# Mutating an antibody Fv against a Christiangramia DUF4369 protein

The target is a DUF4369 domain-containing protein from Christiangramia.

Target sequence: MKKILFFLGFVLSFNFNYAQDKLILKNGEVVTGRVTAINKSVVRIDSDDAGRVKRYTDKDIEKAIIIIDGKETEFYYKSVPFLGEVLLGEVISGKLSLYLTEYYQSGGDNIRGNYIAGGQRSMYYLKKEGEDRFFDLNYQGVLFNKFQNRVSKYLQDCSGLSKSIKAGELTLNDIHEIVKTYNECGES

Starting Fv, with heavy and light chains each numbered sequentially: VH: QVQLQESGPGLVKPSETLSLTCTVSGGSISNYFWSWVRQPPGKGLEWIGYIYDSENTNYNPSLKSRLTISVDMSKSQFSLTLSSATAADTAVYYCARLDQFWGSDIITYWGQGTLVTVSS VL: DIVMTQSPLSLPVTPGEPASISCRSSQSLLNSLGNSSLAWYLQKPGQSPQLLIYLASNRASGVPDRFSGSGSGTDFTLKISRVEAEDVGVYYCMQIATARSTFGQGTRLEIK

In silico complex, binder last:
């Protein structure tokens, strides 16, 4: 049975004239406009005051507030081993956290559902508290690559949840439920 | 910080088994890919194989018939054995960790390397 | 297996000048996300390899910005904008686009 995540993938194409993205800069300045691309540490924004796309990085930005599906999502830089500073949106925080960002690929939709030439795609990551690892949910490499095997193994310390994932009862479309269930695992 | 350290005999006789252990400290051994890479003296790097947990292995086909990689979770160690050693197996052996980023696999942490000489 | 071919194999450079190293794969290294599964490593004398560049063009954290990677698919380049004495060593490209990883032959960078 498909979960809430699946229905949220239907219609994501609206921009409101009054809903704007914001970059809160380290110098205290606030840049408003529409974020057009995120690529790891680099943010491109069509700034209201400049009327053109400008580039900002982790050296400039304290945090970003980006409208995703009509909803403000806060993005912070995280230090990811070997990757450096990566701008990640915090979807769920807990013992297991769910993060969102974009990456470049040929042709596709960005995290706001807009088609962009040059292929920005949404990426989801899990992170266990106390680990350096950001677990790539969209991994499609050649090493141990099935979602149900990878995620059930990663979350095996929550045995009921792990079994449900392994059996294919919960899929990537259920990621919000998976993360919430894991965070409740072991509570009395 | 994650650290990897190779250990084992530096000298192996021909036809005997080459055996090395990598001790992982400063991080978990669970849920990572662990790899061996070797470098004959004065030559380039050669990938040997990897293991994920205790079950999922992938071996260099030129070595596969003689090769075993294994994990001891309780000791935070993974190991390499290469049976029927020959002089061609003389090399510096590195243990390493593979991380998965942006849909790719990348060797990130390397041990310091240990020379194994196969000689009578 | 994917063959990785580096050129040049020996690269003497005057300090302060640029250097360029080529890596060519026998097959495309593009993954399903459109990234090229190609990394560059530096092995300094007497040391283990260290990661410089991942996914063809991304500098690993802590790597000086004088190092840059470019290319996609089968043809890749590592550039050093101004060679310094500590850049001496052997540079390797490596692919993990298949489960059977392979390295280039190495390029020895030396100071003239």
């Amino acid at each position: 049975m498909k979960k809430i995540l699946f229905f949220l993938g239907f219609v994501l194409s609206f921009n409101f004239n009054y809903a704007q993205d914001k970059l809160i800069l380290k110098n205290g300045e606030v840049v408003t406009g529409r974020v057009t691309a995120i690529n790891k540490s680099v943010v491109r924004i069509d700034s209201d005051d400049a009327g053109r796309v400008k580039r900002y990085t982790d050296k400039d930005i304290e945090k970003a507030i980006i409208i995703i599906d009509g909803k403000e999502t806060e993005f912070y830089y995280k230090s990811v081993p070997f990757l450096g500073e990566v701008l990640l949106g915090e979807v769920i925080s807990g013992k297991l956290s769910l993060y969102l960002t974009e990456y470049y690929q040929s042709g596709g939709d960005n995290i706001r559902g807009n088609y962009i030439a040059g292929g920005q795609r949404s990426m989801y990551y899990l992170k266990k508290e106390g680990e350096d690892r950001f677990f790539d949910l969209n991994y499609q490499g050649v090493l141990f690559n099935k979602f149900q095997n990878r995620v059930s193994k990663y979350l095996q310390d929550c045995s009921g949840l792990s079994k449900s994932i392994k059996a294919g009862e919960l899929t990537l479309n259920d990621i919000h439920e998976i993360v919430k269930t894991y965070n409740e695992c072991g509570e009395s | 910080q994650v650290q990897l350290q190779e250990s084992g005999p530096g000298l192996v006789k021909p036809s005997e088994t080459l055996s090395l252990t990598c001790t992982v400290s400063g991080g978990s051994i669970s849920n990572y890919f662990w790899s061996w890479v070797r470098q004959p003296p004065g030559k380039g790097l050669e990938w040997i194989g990897y293991i994920y947990d205790s079950e999922n292995t992938n071996y260099n086909p030129s070595l596969k018939s003689r090769l075993t990689i294994s994990v001891d979770m309780s000791k935070s160690q993974f190991s390499l054995t290469l049976s029927s050693a020959t002089a061609a197996d003389t090399a510096v052996y590195y243990c390493a960790r593979l991380d998965q980023f942006w849909g790719s696999d990348i060797i990130t942490y390397w041990g310091q390397g240990t020379l194994v000489t196969v000689s009578s | 297996d994917i063959v990785m071919t580096q050129s040049p194999l020996s690269l003497p450079v005057t300090p302060g000048e640029p250097a360029s190293i080529s890596c060519r794969s026998s097959q495309s290294l593009l993954n399903s996300l459109g990234n090229s599964s190609l990394a560059w490593y530096l092995q300094k004398p007497g040391q283990s390899p260290q990661l410089l560049i991942y996914l063809a063009s991304n500098r690993a954290s802590g790597v000086p910005d004088r190092f840059s990677g470019s290319g996609s698919g089968t043809d890749f380049t590592l550039k050093i904008s101004r060679v310094e004495a500590e850049d001496v060593g052997v540079y390797y490209c490596m692919q993990i686009a298949t489960a059977r990883s392979t390295f280039g032959q190495g390029t020895r960078l030396e100071i003239k």

All structures and binding effects described here are predicted by computation, and none has been measured.

1. What does light T98W, in CDR-L3, do to the starting design? Prediction: It scores below the starting design, which remains the template. The threonine only grazes target V142, whereas the tryptophan rests against target I111. Meanwhile, heavy W102 loses its contact with target Y103, and light N58 loses its hydrogen bond to target K40. The bulky ring may gain its hydrophobic partner at the expense of the fit elsewhere.

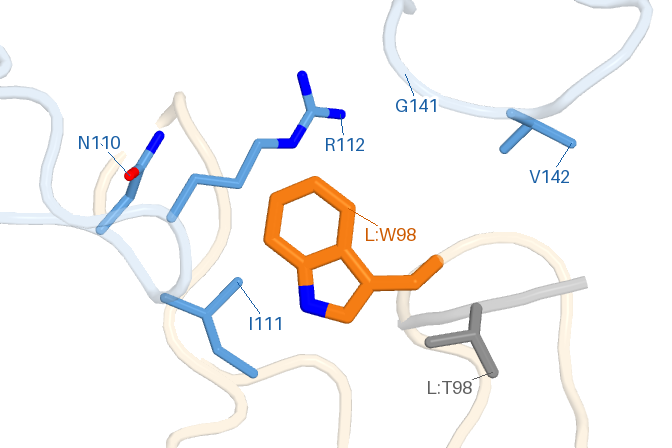
Light T98W, with the old side chain in gray, the new one in orange, and target residues including I111 and V142 in blue. The close-ups each come from a single predicted structure, whose polar contacts are dashed; the discussion ignores those that don't recur across predictions.

2. How does heavy G103W, in CDR-H3, fare? Prediction: The calculation disfavors it, and glycine stays. The glycine backbone hydrogen-bonds to target D136, but tryptophan finds no lasting partner. Neighboring heavy W102 also leaves target V86 and Y125, and gains such as a salt bridge from heavy E55 to target K153 do not compensate. Having no side chain probably lets glycine bring the loop close to the target.

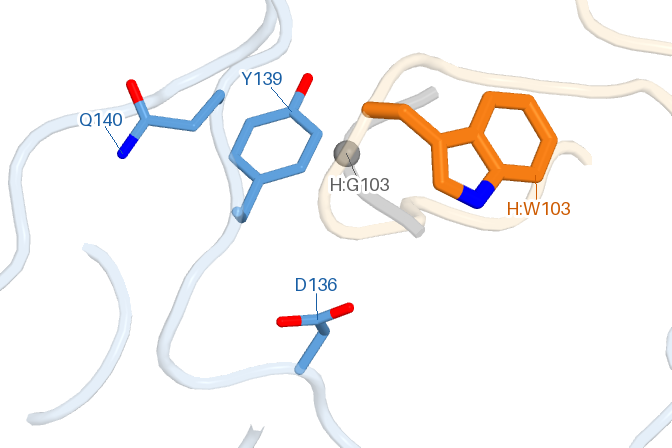
Heavy G103W beside target D136, Y139 and Q140.

3. What follows from adding a hydroxyl in CDR-L3 with light A99S? Prediction: The variant comes out about level, and the template is unchanged. Alanine brushes target V142 and L143, while serine brushes only V142. These hydrocarbon side chains offer a hydroxyl no hydrogen bond, and the contact may be too marginal to matter.

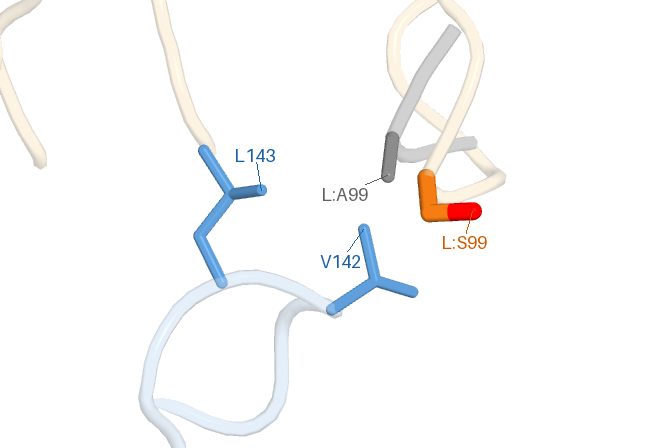
Light A99S with target V142 and L143.

4. What happens with the framework mutation light Y54R? Prediction: Predicted affinity falls sharply, so tyrosine is retained. Its ring lies against target L83, whereas the arginine variant cannot be placed reliably on the target. A charged group plausibly suits this hydrophobic spot poorly, though there are no dependable new contacts to confirm that.

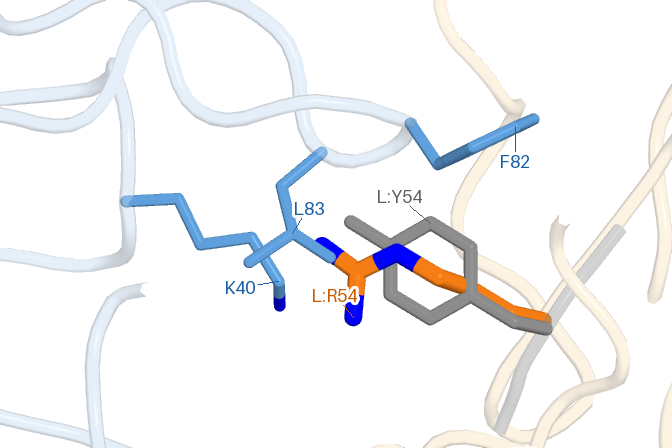
Light Y54R laid onto the template's pose, near target K40, F82 and L83.

5. How do heavy F101V in CDR-H3 and light N35Y in CDR-L1 perform together? Prediction: The pair scores far below the template and is dropped. Heavy F101 contacts target F82 and L83, but valine reaches only L83. Light Y35 settles against target Y103, which the asparagine only skims. Target F82 also loses its hydrogen bond and packing with light S61 and engages light Y54 instead. Reduced hydrophobic coverage at heavy 101 is a plausible cause, but this step does not separate the mutations.

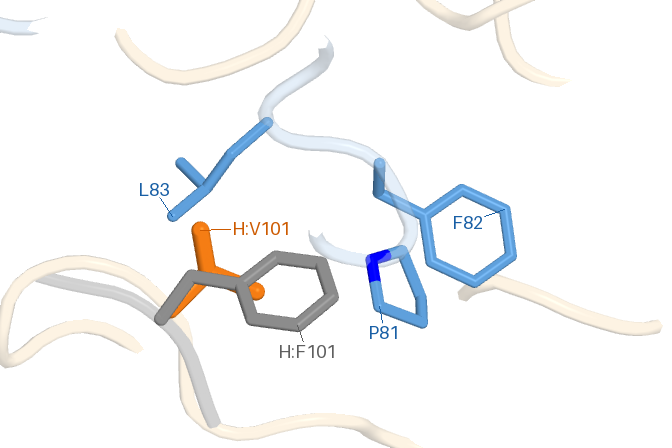
Heavy F101V alongside target P81, F82 and L83.

6. What is the effect of light N35D alone? Prediction: Predicted affinity is essentially unchanged, and asparagine stays. Its faint contacts with target Y103 and Y104 give way to a hydrogen bond from aspartate to Y103. The cost of drawing a charged group partly out of water may cancel the value of that bond.

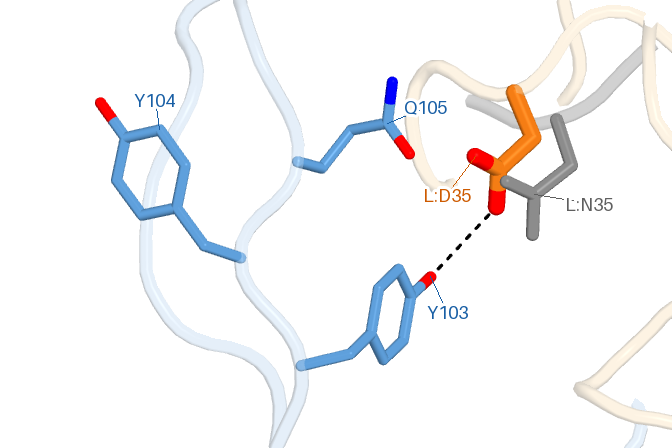
Light N35D near target Y103, Y104 and Q105.

7. How does heavy W102F in CDR-H3, combined with light A99P, compare with the template? Prediction: It comes out ahead, and both mutations enter the template. Like the tryptophan, heavy F102 contacts target K40, L83 and Y103 and makes a backbone hydrogen bond to D136. It gives up packing against target V86 and Y125 but adds a backbone hydrogen bond to Y125. Light P99 sits against target V142, which alanine only brushes, and heavy F101 now reaches target V80. The smaller ring may seat CDR-H3 more comfortably, and proline may stiffen CDR-L3, but neither can be credited alone.

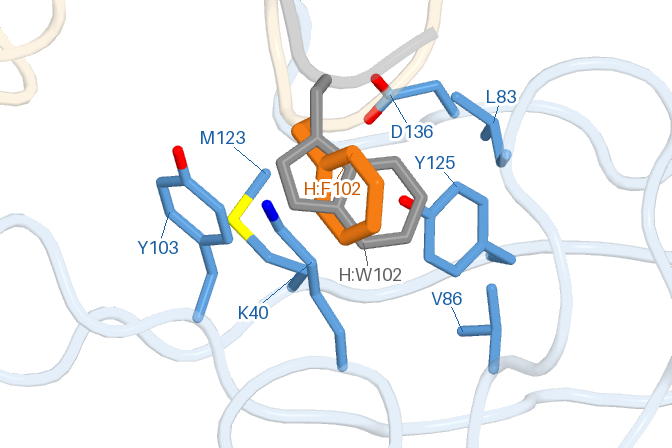
Heavy W102F among target K40, L83, V86, Y103, Y125 and D136.

8. What does heavy F33Y do in CDR-H1? Prediction: Predicted affinity rises, and the mutation is carried forward. Phenylalanine contacts target L143 and F144, while tyrosine keeps only L143. Heavy Y52 also leaves target F144, and heavy F102 leaves target L83. Across the interface, however, target G107 gains packing from light L30 and a backbone-to-backbone hydrogen bond with light G34. The local contacts do not explain the gain, which may reflect a shift that engages CDR-L1.

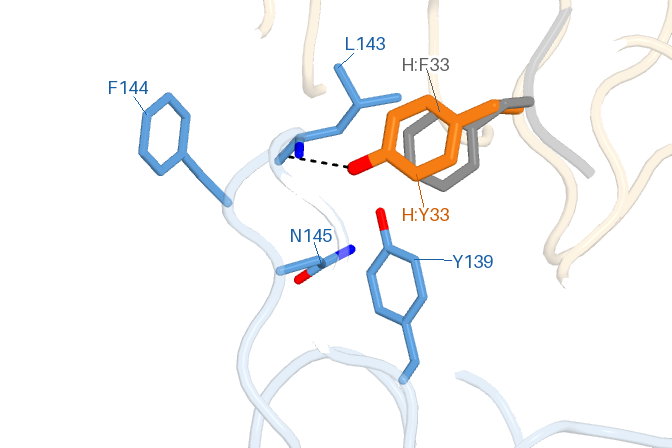
Heavy F33Y with target Y139, L143 and F144.

9. Where does light L33F, in CDR-L1, place the design? Prediction: It roughly ties with the template and is not adopted. Leucine lies against target Q140. Phenylalanine keeps that contact, adds target Q105 and N138, and hydrogen-bonds to Q105 through its backbone. The bond between light G34 and target G107 disappears, so the loop seems to trade one attachment for another.

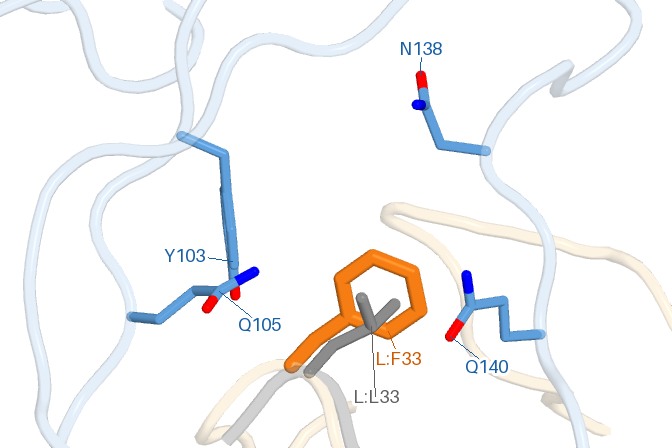
Light L33F beside target Q105, N138 and Q140.

10. What results from pairing heavy Y109K in CDR-H3 with light S61P in CDR-L2? Prediction: The pair is disfavored by the calculation and set aside. Heavy Y109 rests on target F82, but lysine holds no steady contact. Light P61 touches target F82 and L83, yet loses the serine's backbone hydrogen bond with F82, consistent with proline lacking an amide hydrogen. Other residues gain packing on this patch, while light L30 loses target G107, G108 and I116. Either mutation could be responsible.

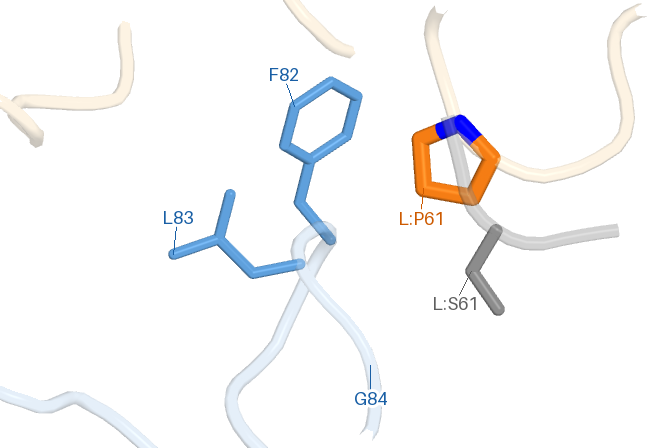
Light S61P next to target F82, L83 and G84.

11. How does the template respond to heavy F102H? Prediction: Predicted affinity falls, and phenylalanine stays. The phenyl ring lies against target K40 and Y103, whereas histidine contacts target M123 and makes a backbone hydrogen bond to D136. Light L30 again loses target G107, G108 and I116. The smaller, more polar ring probably matches the tyrosine ring and the lysine's hydrocarbon stem less well.

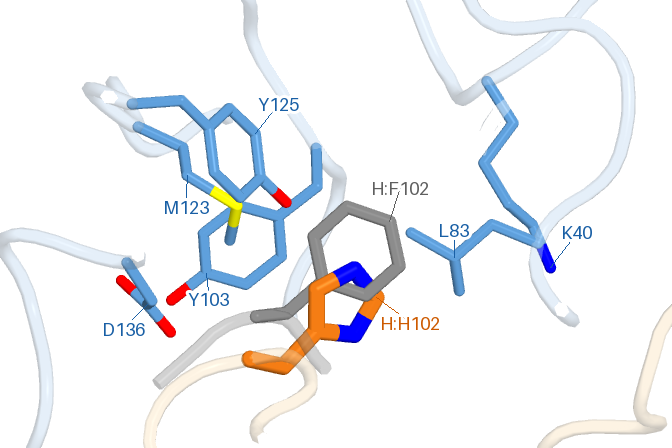
Heavy F102H among target K40, Y103, M123 and D136.

12. What comes of introducing a charge with light L33K? Prediction: This variant lands far behind in the prediction, and leucine is kept. Leucine contacts target Q140, but with lysine no trustworthy binding arrangement emerges. Since phenylalanine is tolerated here, charge is a likelier problem than size. Repulsion from nearby target R121 is one possibility.

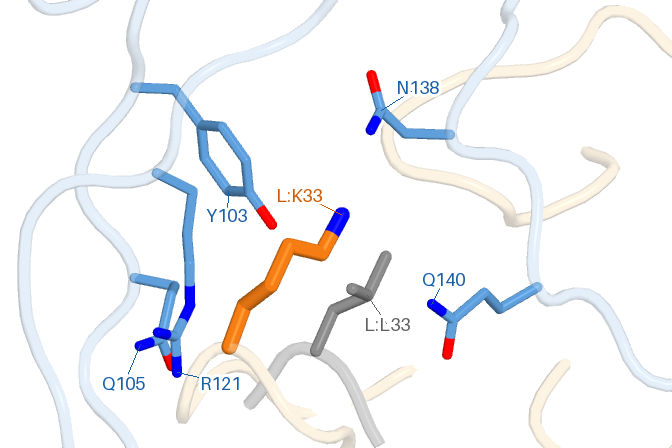
Light L33K laid onto the template's pose, near target Q105, R121 and Q140.

13. What does heavy F101W change? Prediction: The calculation favors it, and it becomes the template. Phenylalanine contacts target F82 and L83. Tryptophan gives up F82 but spreads across target V80, L83, L88, Y125 and F134. In addition, heavy N58 meets target L143 and light I96 meets target V142. The larger ring appears to fill a hydrophobic pocket more completely, which also fits the poor showing of the valine-containing pair in step 5.

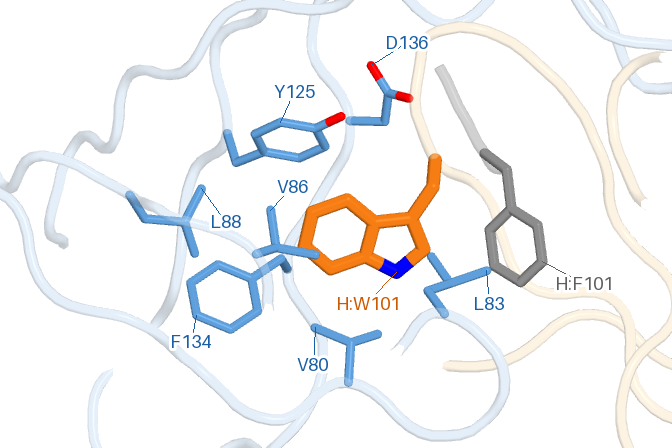
Heavy F101W with target V80, L83, L88, Y125 and F134.

14. How do heavy F102M and the CDR-L3 mutation light I96V fare together? Prediction: They score below the template, and neither is kept. Methionine preserves the contact with target Y103 and the backbone hydrogen bonds to Y125 and D136, but loses K40. The shorter light V96 no longer reaches target V142, and heavy Y33, Y50 and N58 all lose target L143. Gains including a salt bridge from heavy R97 to target D132 do not make up the difference. Lost hydrophobic packing is the likely cost, though each mutation's share is unknown.

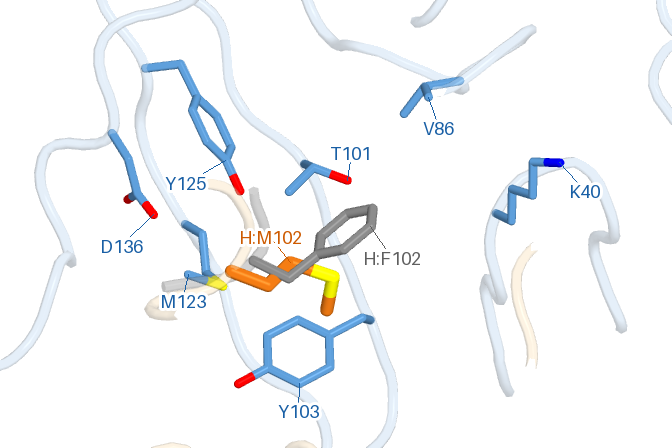
Heavy F102M near target K40, Y103, Y125 and D136.

15. What is the outcome of heavy N31Y in CDR-H1 together with heavy F102K? Prediction: The pair comes out behind, and the template stands. Heavy Y31 keeps the backbone hydrogen bond to target R133 but exchanges packing there for contact with K153 and a hydrogen bond to Q156. Heavy K102 retains its backbone bonds and target Y103 but loses target K40, perhaps through repulsion between like charges. Despite some new CDR-H3 contacts, heavy Y109 leaves target F82, and light L30 and G34 release target G107. The effects of the two mutations cannot be separated.

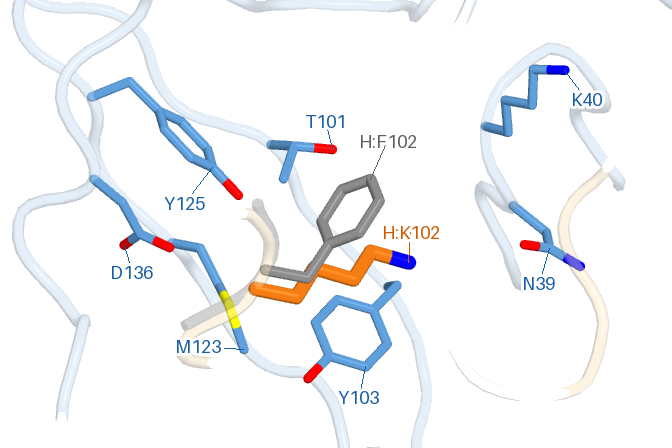
Heavy F102K alongside target K40, Y103, Y125 and D136.

The best design overall is the template from step 13, carrying heavy F33Y, F101W and W102F with light A99P. It scores far above the starting design in the prediction, and its interface is modelled with confidence.

Final Fv: VH: QVQLQESGPGLVKPSETLSLTCTVSGGSISNYYWSWVRQPPGKGLEWIGYIYDSENTNYNPSLKSRLTISVDMSKSQFSLTLSSATAADTAVYYCARLDQWFGSDIITYWGQGTLVTVSS VL: DIVMTQSPLSLPVTPGEPASISCRSSQSLLNSLGNSSLAWYLQKPGQSPQLLIYLASNRASGVPDRFSGSGSGTDFTLKISRVEAEDVGVYYCMQIATPRSTFGQGTRLEIK

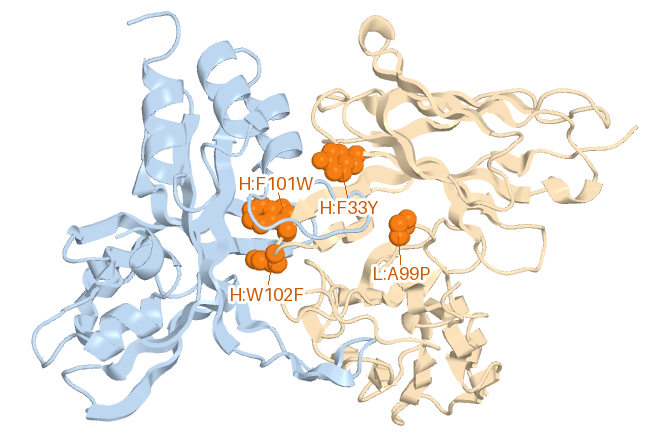
The final complex, with the target in pale blue, the binder in pale orange, and side chains that differ from the start as orange spheres.

For this target, the predictions favor an interface centered on CDR-H3. They prefer tryptophan at heavy 101 for the hydrophobic pocket around target L83, L88 and F134. At heavy 102 they lean toward phenylalanine against target K40 and Y103, although only the comparison with histidine isolates that position. Glycine at heavy 103 holds its backbone against target D136.

Around this center, the favored design uses tyrosines on hydrophobic patches: heavy 33 on target Y139 and L143, heavy 109 on target P81 and F82, and light 54 on target L83. It also keeps light S61 bonded to the backbone of target F82, light I96 against target V142, and light L30 and G34 along the target loop at G107. Either leucine or phenylalanine serves at light 33.

The calculations argue most strongly against positive charge at light 33 or 54, and against pairing valine at heavy 101 with tyrosine at light 35. They also disfavor tryptophan at heavy 103 or light 98, where new contacts come at the price of established ones.